Target, lipoprotein LpqN from Intrasporangiaceae: MTAIAEYPSMLLPAAPPFRLEVPEGFIAHAAPHALAMVRRADGSRATTEHVTVTSELVQAGSSAQDLVSGLVAAHPTATVVEASVGGDATARAIVSRSVAGQQVHQSVAVHVMPTRYAGDVTTALTVVGTWPEHDEDAERTIRGVQDSLRVESLGADGAERHQPTSTTDQHH

Starting nanobody, numbered sequentially along the chain: QVQLQESGGGLVQPGGSLRLSCAASGTTSPIYLMGWYRQAPGKERELVASIFSNGVANYAESVEGRFTISRDNVKNTLYLQMNSLKPEDTAMYYCRDFVSNSWGQGTQVTVSS

Here is the predicted structure of the unmutated complex.
């Protein structure tokens, strides 16, 4: 019996289209474990100041709250500093932990949304912002990148209809 | 507004046990993330343990294996079971709601022979 592997499919899913603002002096690129990484263009502070975006299919009915709590549990010595929720569809926790000998904050945000795939699955899009603890400028920059995330629904043809650039756009 | 009231503090011998409670009022739904902090005289306030509404818990290394955080979502009450208490655990213990950033007034725990 010959099996067929398809892309995209539930086994090989495509992430939803998304946009992030890239501040002056920063670049965006793909990375082995992330759909996007936003970091300084000169390569400085790459482990302590960046944003990453990942996507996965999860079981339908999964809540952003539970997904965030699981991500936090992966770092059992991290201390939680802040948390917020938007019903079952969005949640965020900010933790303080040591990375490469430096204390950082990481803002782990999960957005759960419908997926185009049939079955009992939904999409979880995870955005993690990292900045050095006590660095207010880095915090503002990284939070700004995280908050700029926009996820667009594509039509059946997959075409992206619009790519506006906005430095201060707010989500409602 | 969320209001928090701690209870259950007291004097206990080294090796003893104590259970703290924190009653939350001013909300009808379970608070997403709650935790216990402590502050000894002359020291900074430090996180002891936190727990999500689904029961996922995190602990400071100094208390892991000795303390257990739990919660009752129906009563909106947070608990801290403290076993194998040491003099170093002497502190004022505070309950926190991480979402509203609300704090209780604290309950004193004193571990002394």
């Amino acid at each position: 019996m010959t099996a067929i592997a398809e892309y995209p499919s539930m086994l090989l899913p495509a992430a939803p289209p998304f946009r992030l603002e890239v501040p002056e002096g920063f670049i965006a690129h793909a990375a082995p474990h992330a759909l996007a990484m936003v970091r300084r263009a000169d390569g400085s502070r790459a482990t302590t100041e960046h944003v990453t975006v990942t996507s996965e299919l999860v079981q339908a009915g999964s809540s952003a709250q539970d997904l965030v709590s699981g991500l936090v549990a992966a770092h059992p010595t991290a201390t939680v500093v802040e948390a917020s929720v938007g019903g079952d569809a969005t949640a965020r926790a900010i933790v303080s932990r040591s990375v490469a000998g430096q204390q950082v904050h990481q803002s782990v945000a999960v957005h759960v949304m419908p997926t185009r795939y049939a079955g009992d699955v939904t999409t979880a899009l995870t955005v993690v912002g990292t900045w050095p603890e006590h660095d207010e400028d880095a915090e503002r920059t990284i939070r700004g990148v995280q908050d700029s995330l926009r996820v667009e629904s594509l039509g059946a043809d997959g075409a992206e209809r619009h790519q506006p650039t906005s430095t201060t756009d707010q989500h409602h | 507004q969320v209001q928090l009231q701690e209870s259950g503090g007291g004097l206990v011998q080294p090796g003893g046990s104590l259970r703290l409670s924190c009653a939350a009022s001013g909300t009808t739904s379970p608070i997403y993330l709650m935790g216990w902090y402590r502050q000894a005289p002359g020291k900074e306030r430090e996180l002891v343990a936190s727990i999500f509404s689904n029961g996922v818990a995190n602990y400071a290394e100094s208390v892991e294996g000795r303390f257990t955080i739990s919660r009752d979502n129906v009563k909106n009450t947070l608990y801290l079971q403290m076993n194998s208490l040491k003099p170093e655990d002497t502190a004022m213990y505070y309950c926190r709601d991480f979402v509203s950033n609300s704090w209780g007034q604290g309950t004193q725990v004193t571990v002394s022979s």

All structures and binding outcomes here are computed predictions, and none was measured in an experiment.

## Mutant 1

What does M34L, in the binder's CDR1, do?

Result: Predicted affinity is higher. Neither side chain keeps contact with the target, so the interface does not explain the gain. This mutant becomes the parent.

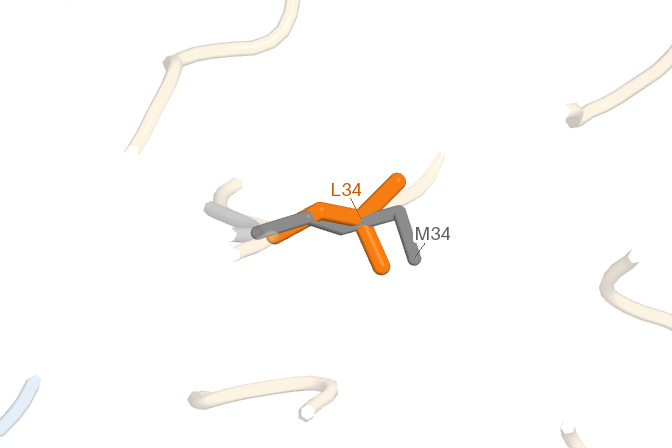
M34L, with the old side chain gray and the new one orange; target residues, otherwise blue, are too distant to appear. These views use one predicted model apiece and draw its polar contacts as dashes; some don't hold up in repeat predictions, and the text doesn't count them.

## Mutant 2

What if L33G and F52S shrink side chains in CDR1 and CDR2?

Result: Predicted binding is much weaker. The parent's L33 rests on target strand residues V80 and A83, and its F52 on target helix residues S69 and V72. The mutant cannot be placed reliably, plausibly because so much nonpolar surface is gone. The parent stays.

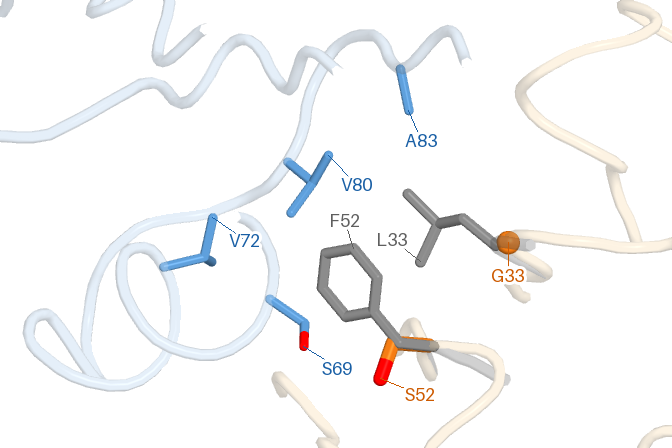
L33G and F52S overlaid on the parent's pose, with target S69, V72, V80 and A83.

## Mutant 3

How does V56Y in CDR2 fare?

Result: It is expected to hurt badly and is dropped. Binder V56 lies against target S69, whereas tyrosine leaves the binding mode uncertain. Its ring may be too bulky beside the helix.

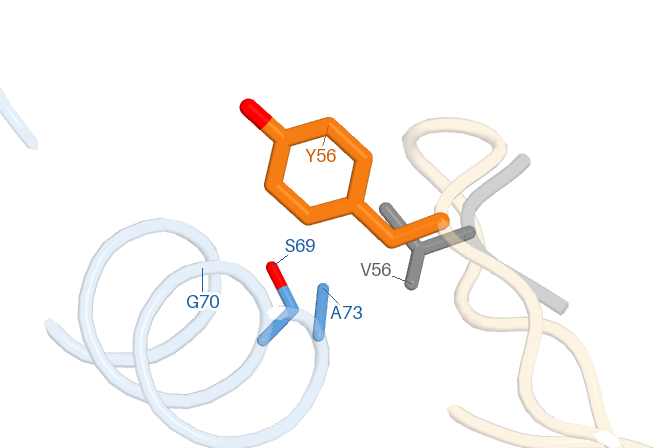
V56Y near target S69, G70 and A73.

## Mutant 4

What follows from N54R in CDR2?

Result: Predicted affinity is far lower, so N54 stays. This binder asparagine hydrogen-bonds to target D66 and S69. Arginine would complement the aspartate's charge, yet no dependable complex emerges, suggesting that the short amide's fit matters more.

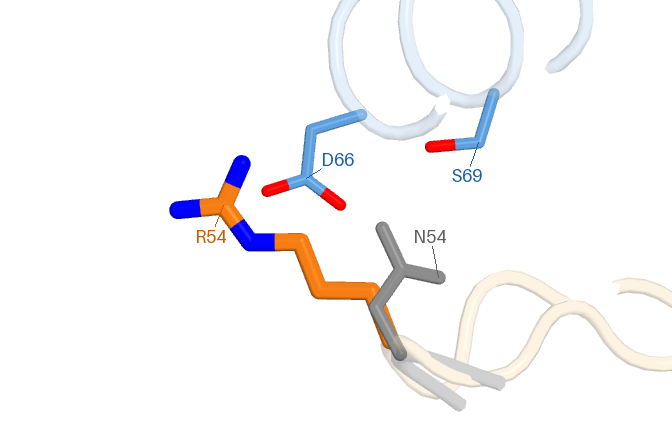
N54R beside target D66 and S69.

## Mutant 5

What do V56N and N58I do together in CDR2?

Result: They are predicted to weaken binding and are discarded. Binder N56 keeps the contact with target S69 and adds a hydrogen bond to it. Binder position 58 trades a hydrogen bond to the target's A78 backbone for packing against its V72. Either mutation could be responsible.

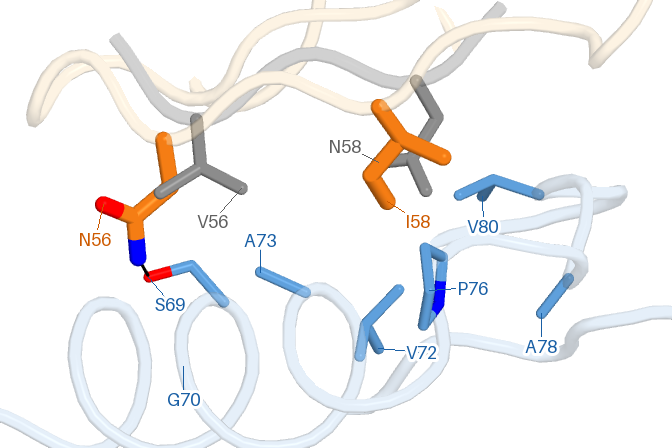
V56N and N58I with target S69, V72 and A78.

## Mutant 6

How does CDR1 respond to Y32H with L33V?

Result: Predicted binding is far weaker, and the parent stands. Binder Y32 lies against target Q65, A83 and V85 and hydrogen-bonds to the Q65 backbone, while binder L33 meets target V80 and A83. The smaller replacements may underfill this region, though their placement is uncertain.

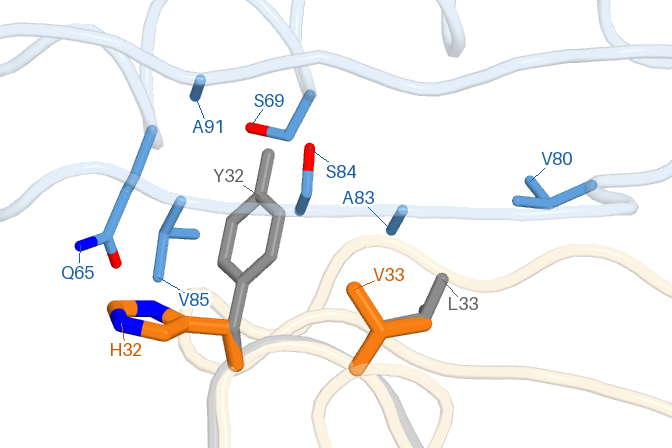
Y32H and L33V superimposed on the parent's pose, near target Q65, V80, A83 and V85.

## Mutant 7

What about L33I in CDR1 with F98N in CDR3?

Result: The pair is expected to hurt greatly and is not kept. The parent's L33 and F98 together cover target V80, V81 and A83. The mutant finds no convincing orientation; a polar amide, altered branching or both may suit this nonpolar strand poorly.

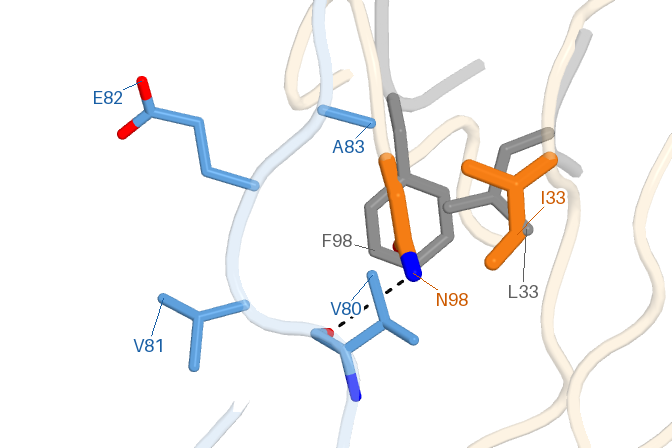
L33I and F98N along target V80, V81, E82 and A83.

## Mutant 8

What happens when Y32H accompanies R96M in CDR3?

Result: Predicted affinity is much lower, leaving the parent unchanged. Methionine cannot reproduce the side-chain hydrogen bonding of binder R96, which reaches the target's V81 backbone. With the binder's Y32 also replaced and no trustworthy structure, the two effects cannot be separated.

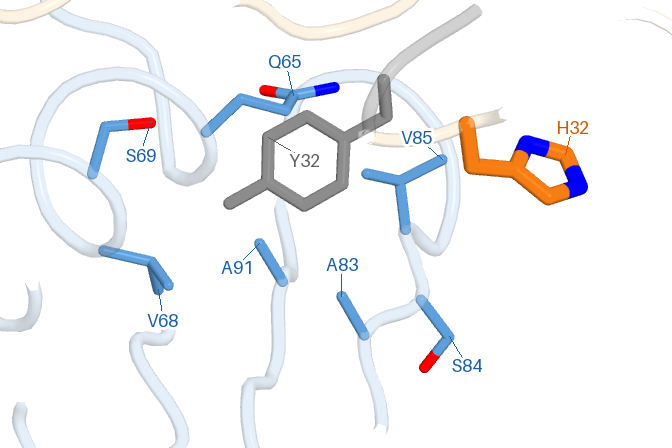
Y32H near target Q65, A83 and V85.

## Mutant 9

How do S50V, S53T and N54Y affect CDR2?

Result: They are predicted to weaken binding sharply, and none is retained. Binder S50 and S53 only graze target V80 and Q65, respectively. Losing the hydrogen bonds from binder N54 to target D66 and S69 is a plausible cause, but the mutations come together and the complex is unresolved.

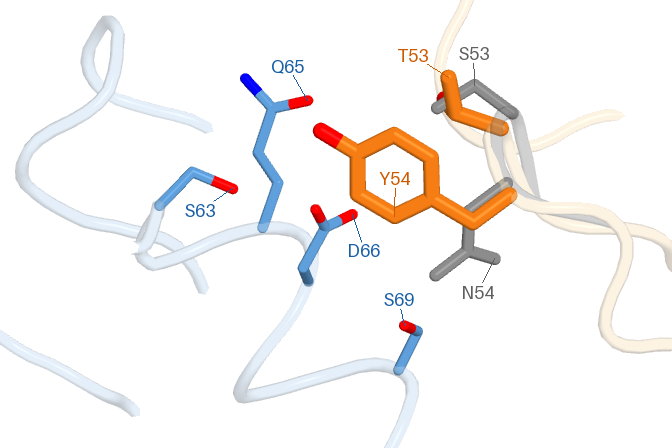
S53T and N54Y laid over the parent's pose, with target Q65, D66 and S69.

## Mutant 10

What does Y32I do alone?

Result: Predicted binding is much weaker, so tyrosine stays. Its contacts with target Q65, A83 and V85 give way to an uncertain arrangement. Hydrophobicity alone seems insufficient here, and spanning helix and strand may take a broad ring.

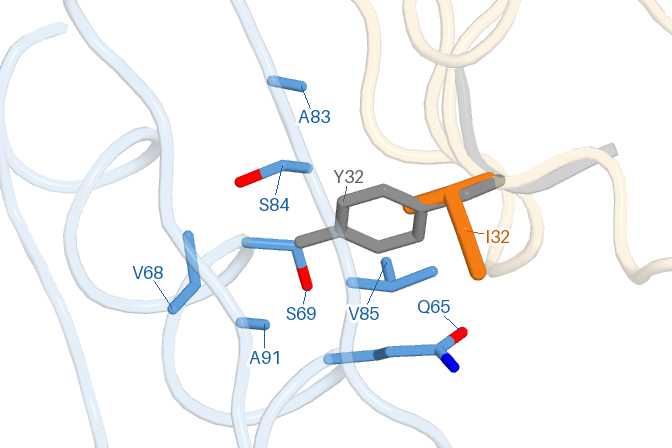
Y32I overlaid on the parent's pose, among target Q65, V68, A83 and V85.

## Mutant 11

What if Y32W, N58Q and F98L alter all three CDRs?

Result: Predicted affinity is far higher, making this the parent. Binder W32 loses tyrosine's hydrogen bond but keeps its packing partners and also reaches target V68, A91 and R92. Binder Q58 meets target V72 instead of bonding to the A78 backbone, and binder L98 keeps target V80 but releases V81. The bond from binder N54 to target D66 also disappears. Broader packing by the ring may outweigh these losses, though no mutation is tested alone.

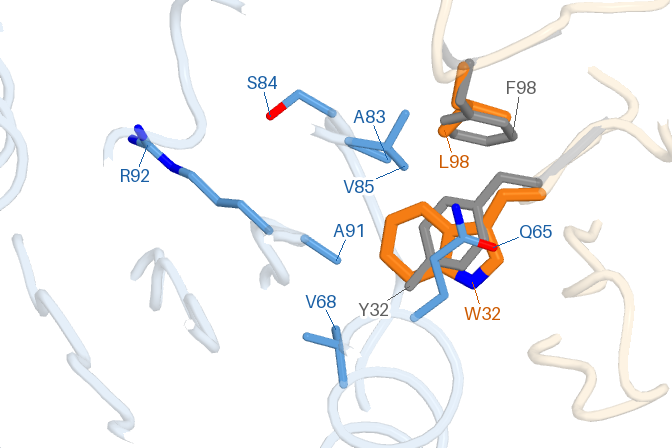
Y32W and F98L with target Q65, V68, A83, V85, A91 and R92.

## Mutant 12

What comes of W32Q with Q58V?

Result: The pair is expected to hurt severely and is set aside. In the parent, W32 covers a largely nonpolar patch and Q58 touches target V72. Flexible, polar glutamine probably substitutes poorly for the ring, but the mutant's geometry is unreliable and valine may contribute.

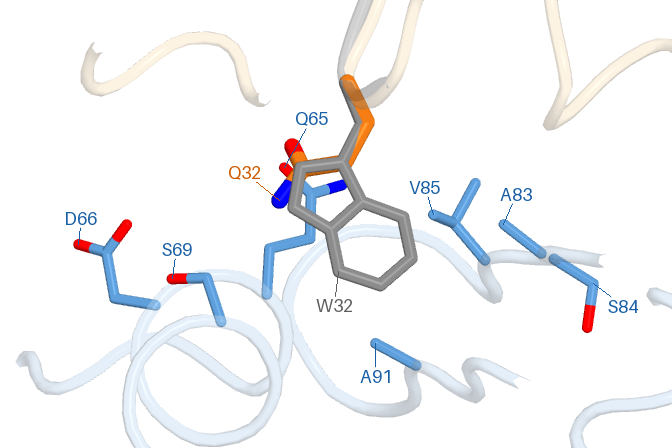
W32Q superimposed on the parent's pose, near target Q65, A83, V85 and A91.

## Mutant 13

How do W32F and V56I compare with the parent?

Result: Predicted binding is stronger, and both carry forward. Binder F32 keeps tryptophan's contacts except target R92, while binder position 56 shifts from target A73 to S69. Binder S53, N54 and Q58 gain hydrogen bonds to target Q65, D66 and the H75 backbone, respectively. Binder F52 leaves target V80, and binder Q58 leaves target V72. Together, the mutations may let CDR2 settle more favorably along the helix.

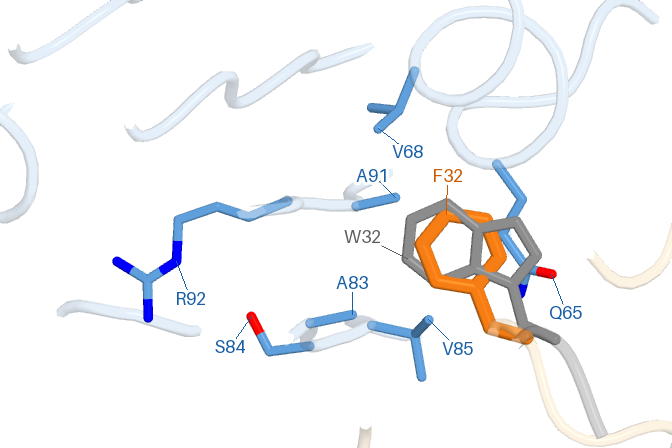
W32F among target Q65, V68, A83, V85, A91 and R92.

## Mutant 14

What if F32W is paired with V99Y in CDR3?

Result: Predicted affinity is much lower, and the parent remains. Its F32 and V99 both touch target A83, but the mutant has no well-defined placement. Since tryptophan fits in mutant 11, tyrosine's bulk or the combination of side chains may be the problem.

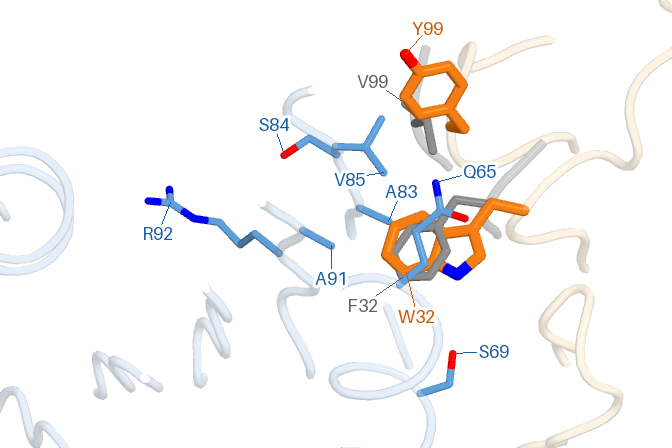
F32W and V99Y near target Q65, A83, S84 and V85.

## Mutant 15

What is the effect of L33V, F52L and N54F?

Result: They are predicted to weaken binding greatly and are dropped. Binder V33 and L52 keep the old packing partners, with L52 adding target V80. Binder F54 leans on target D66 but cannot make asparagine's hydrogen bonds. Binder S53 switches its bonding from target Q65 to D66 and S69, and binder I56 gains target A73. Along the strand, binder R96 loses its bond to target V81, and binder L98 loses target E82. The new contacts apparently fail to compensate.

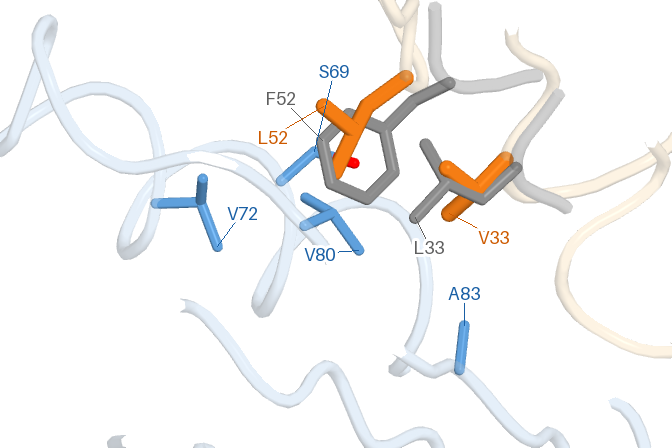
L33V and F52L with target S69, V72, V80 and A83.

## Mutant 16

What do the positive charges of F32K and F52R bring?

Result: Predicted binding is far weaker, so both phenylalanines stay. Their rings cover target residues including V68, V72 and V85, where burying charge is probably costly. No credible bound arrangement emerges for the mutant.

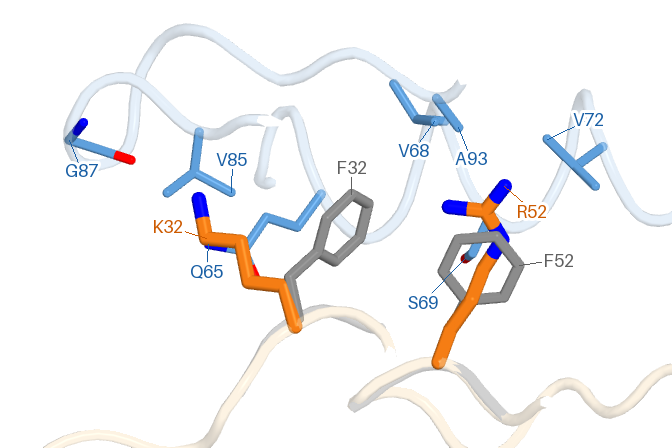
F32K and F52R laid over the parent's pose, near target Q65, V68, S69, V72 and V85.

## Mutant 17

How does V99M in CDR3 fare?

Result: It is expected to hurt, and valine is kept. Methionine preserves the contact with target A83 and extends to target S84 and V85. These added contacts do not explain the loss.

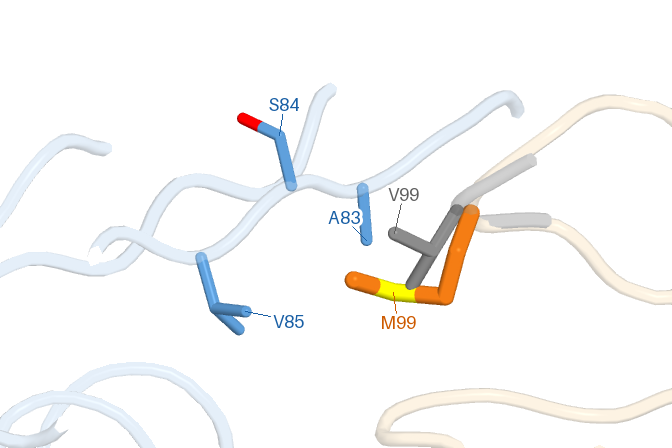
V99M beside target A83, S84 and V85.

## What the target wants

The best design is mutant 13, carrying Y32F, M34L, V56I, N58Q and F98L. Its interface is confidently modelled, and its predicted affinity is far higher than the starting nanobody's.

Final sequence: QVQLQESGGGLVQPGGSLRLSCAASGTTSPIFLLGWYRQAPGKERELVASIFSNGIAQYAESVEGRFTISRDNVKNTLYLQMNSLKPEDTAMYYCRDLVSNSWGQGTQVTVSS

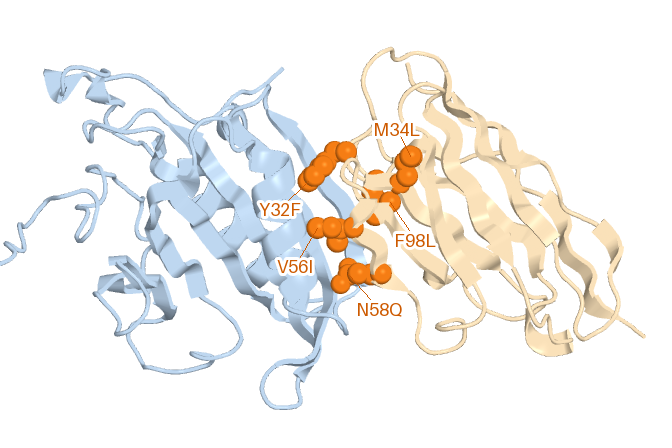
The final complex, with the target pale blue, the binder pale orange and side chains that differ from the start as orange spheres.

The predictions favor a hydrophobic aromatic ring at binder position 32, bridging the target's helix (Q65, V68) and strands (A83, V85, A91). Phenylalanine serves best when paired with binder I56. The favored design also sets nonpolar binder residues L33, L47, L98 and V99 along target T79 to A83, and binder F52 and I56 against the helix, with leucine at binder position 34 away from the interface.

Polar binder side chains complete the fit: short S53 and N54 bond to the helix, while longer Q58 and R96 reach the target backbone.

The predictions disfavor the binder mutations Y32I, N54R, V56Y and V99M individually. Combined mutations also argue, less directly, against shrinking L33, replacing N54 with a ring, or putting small polar or charged side chains at binder positions 32, 52 and 98.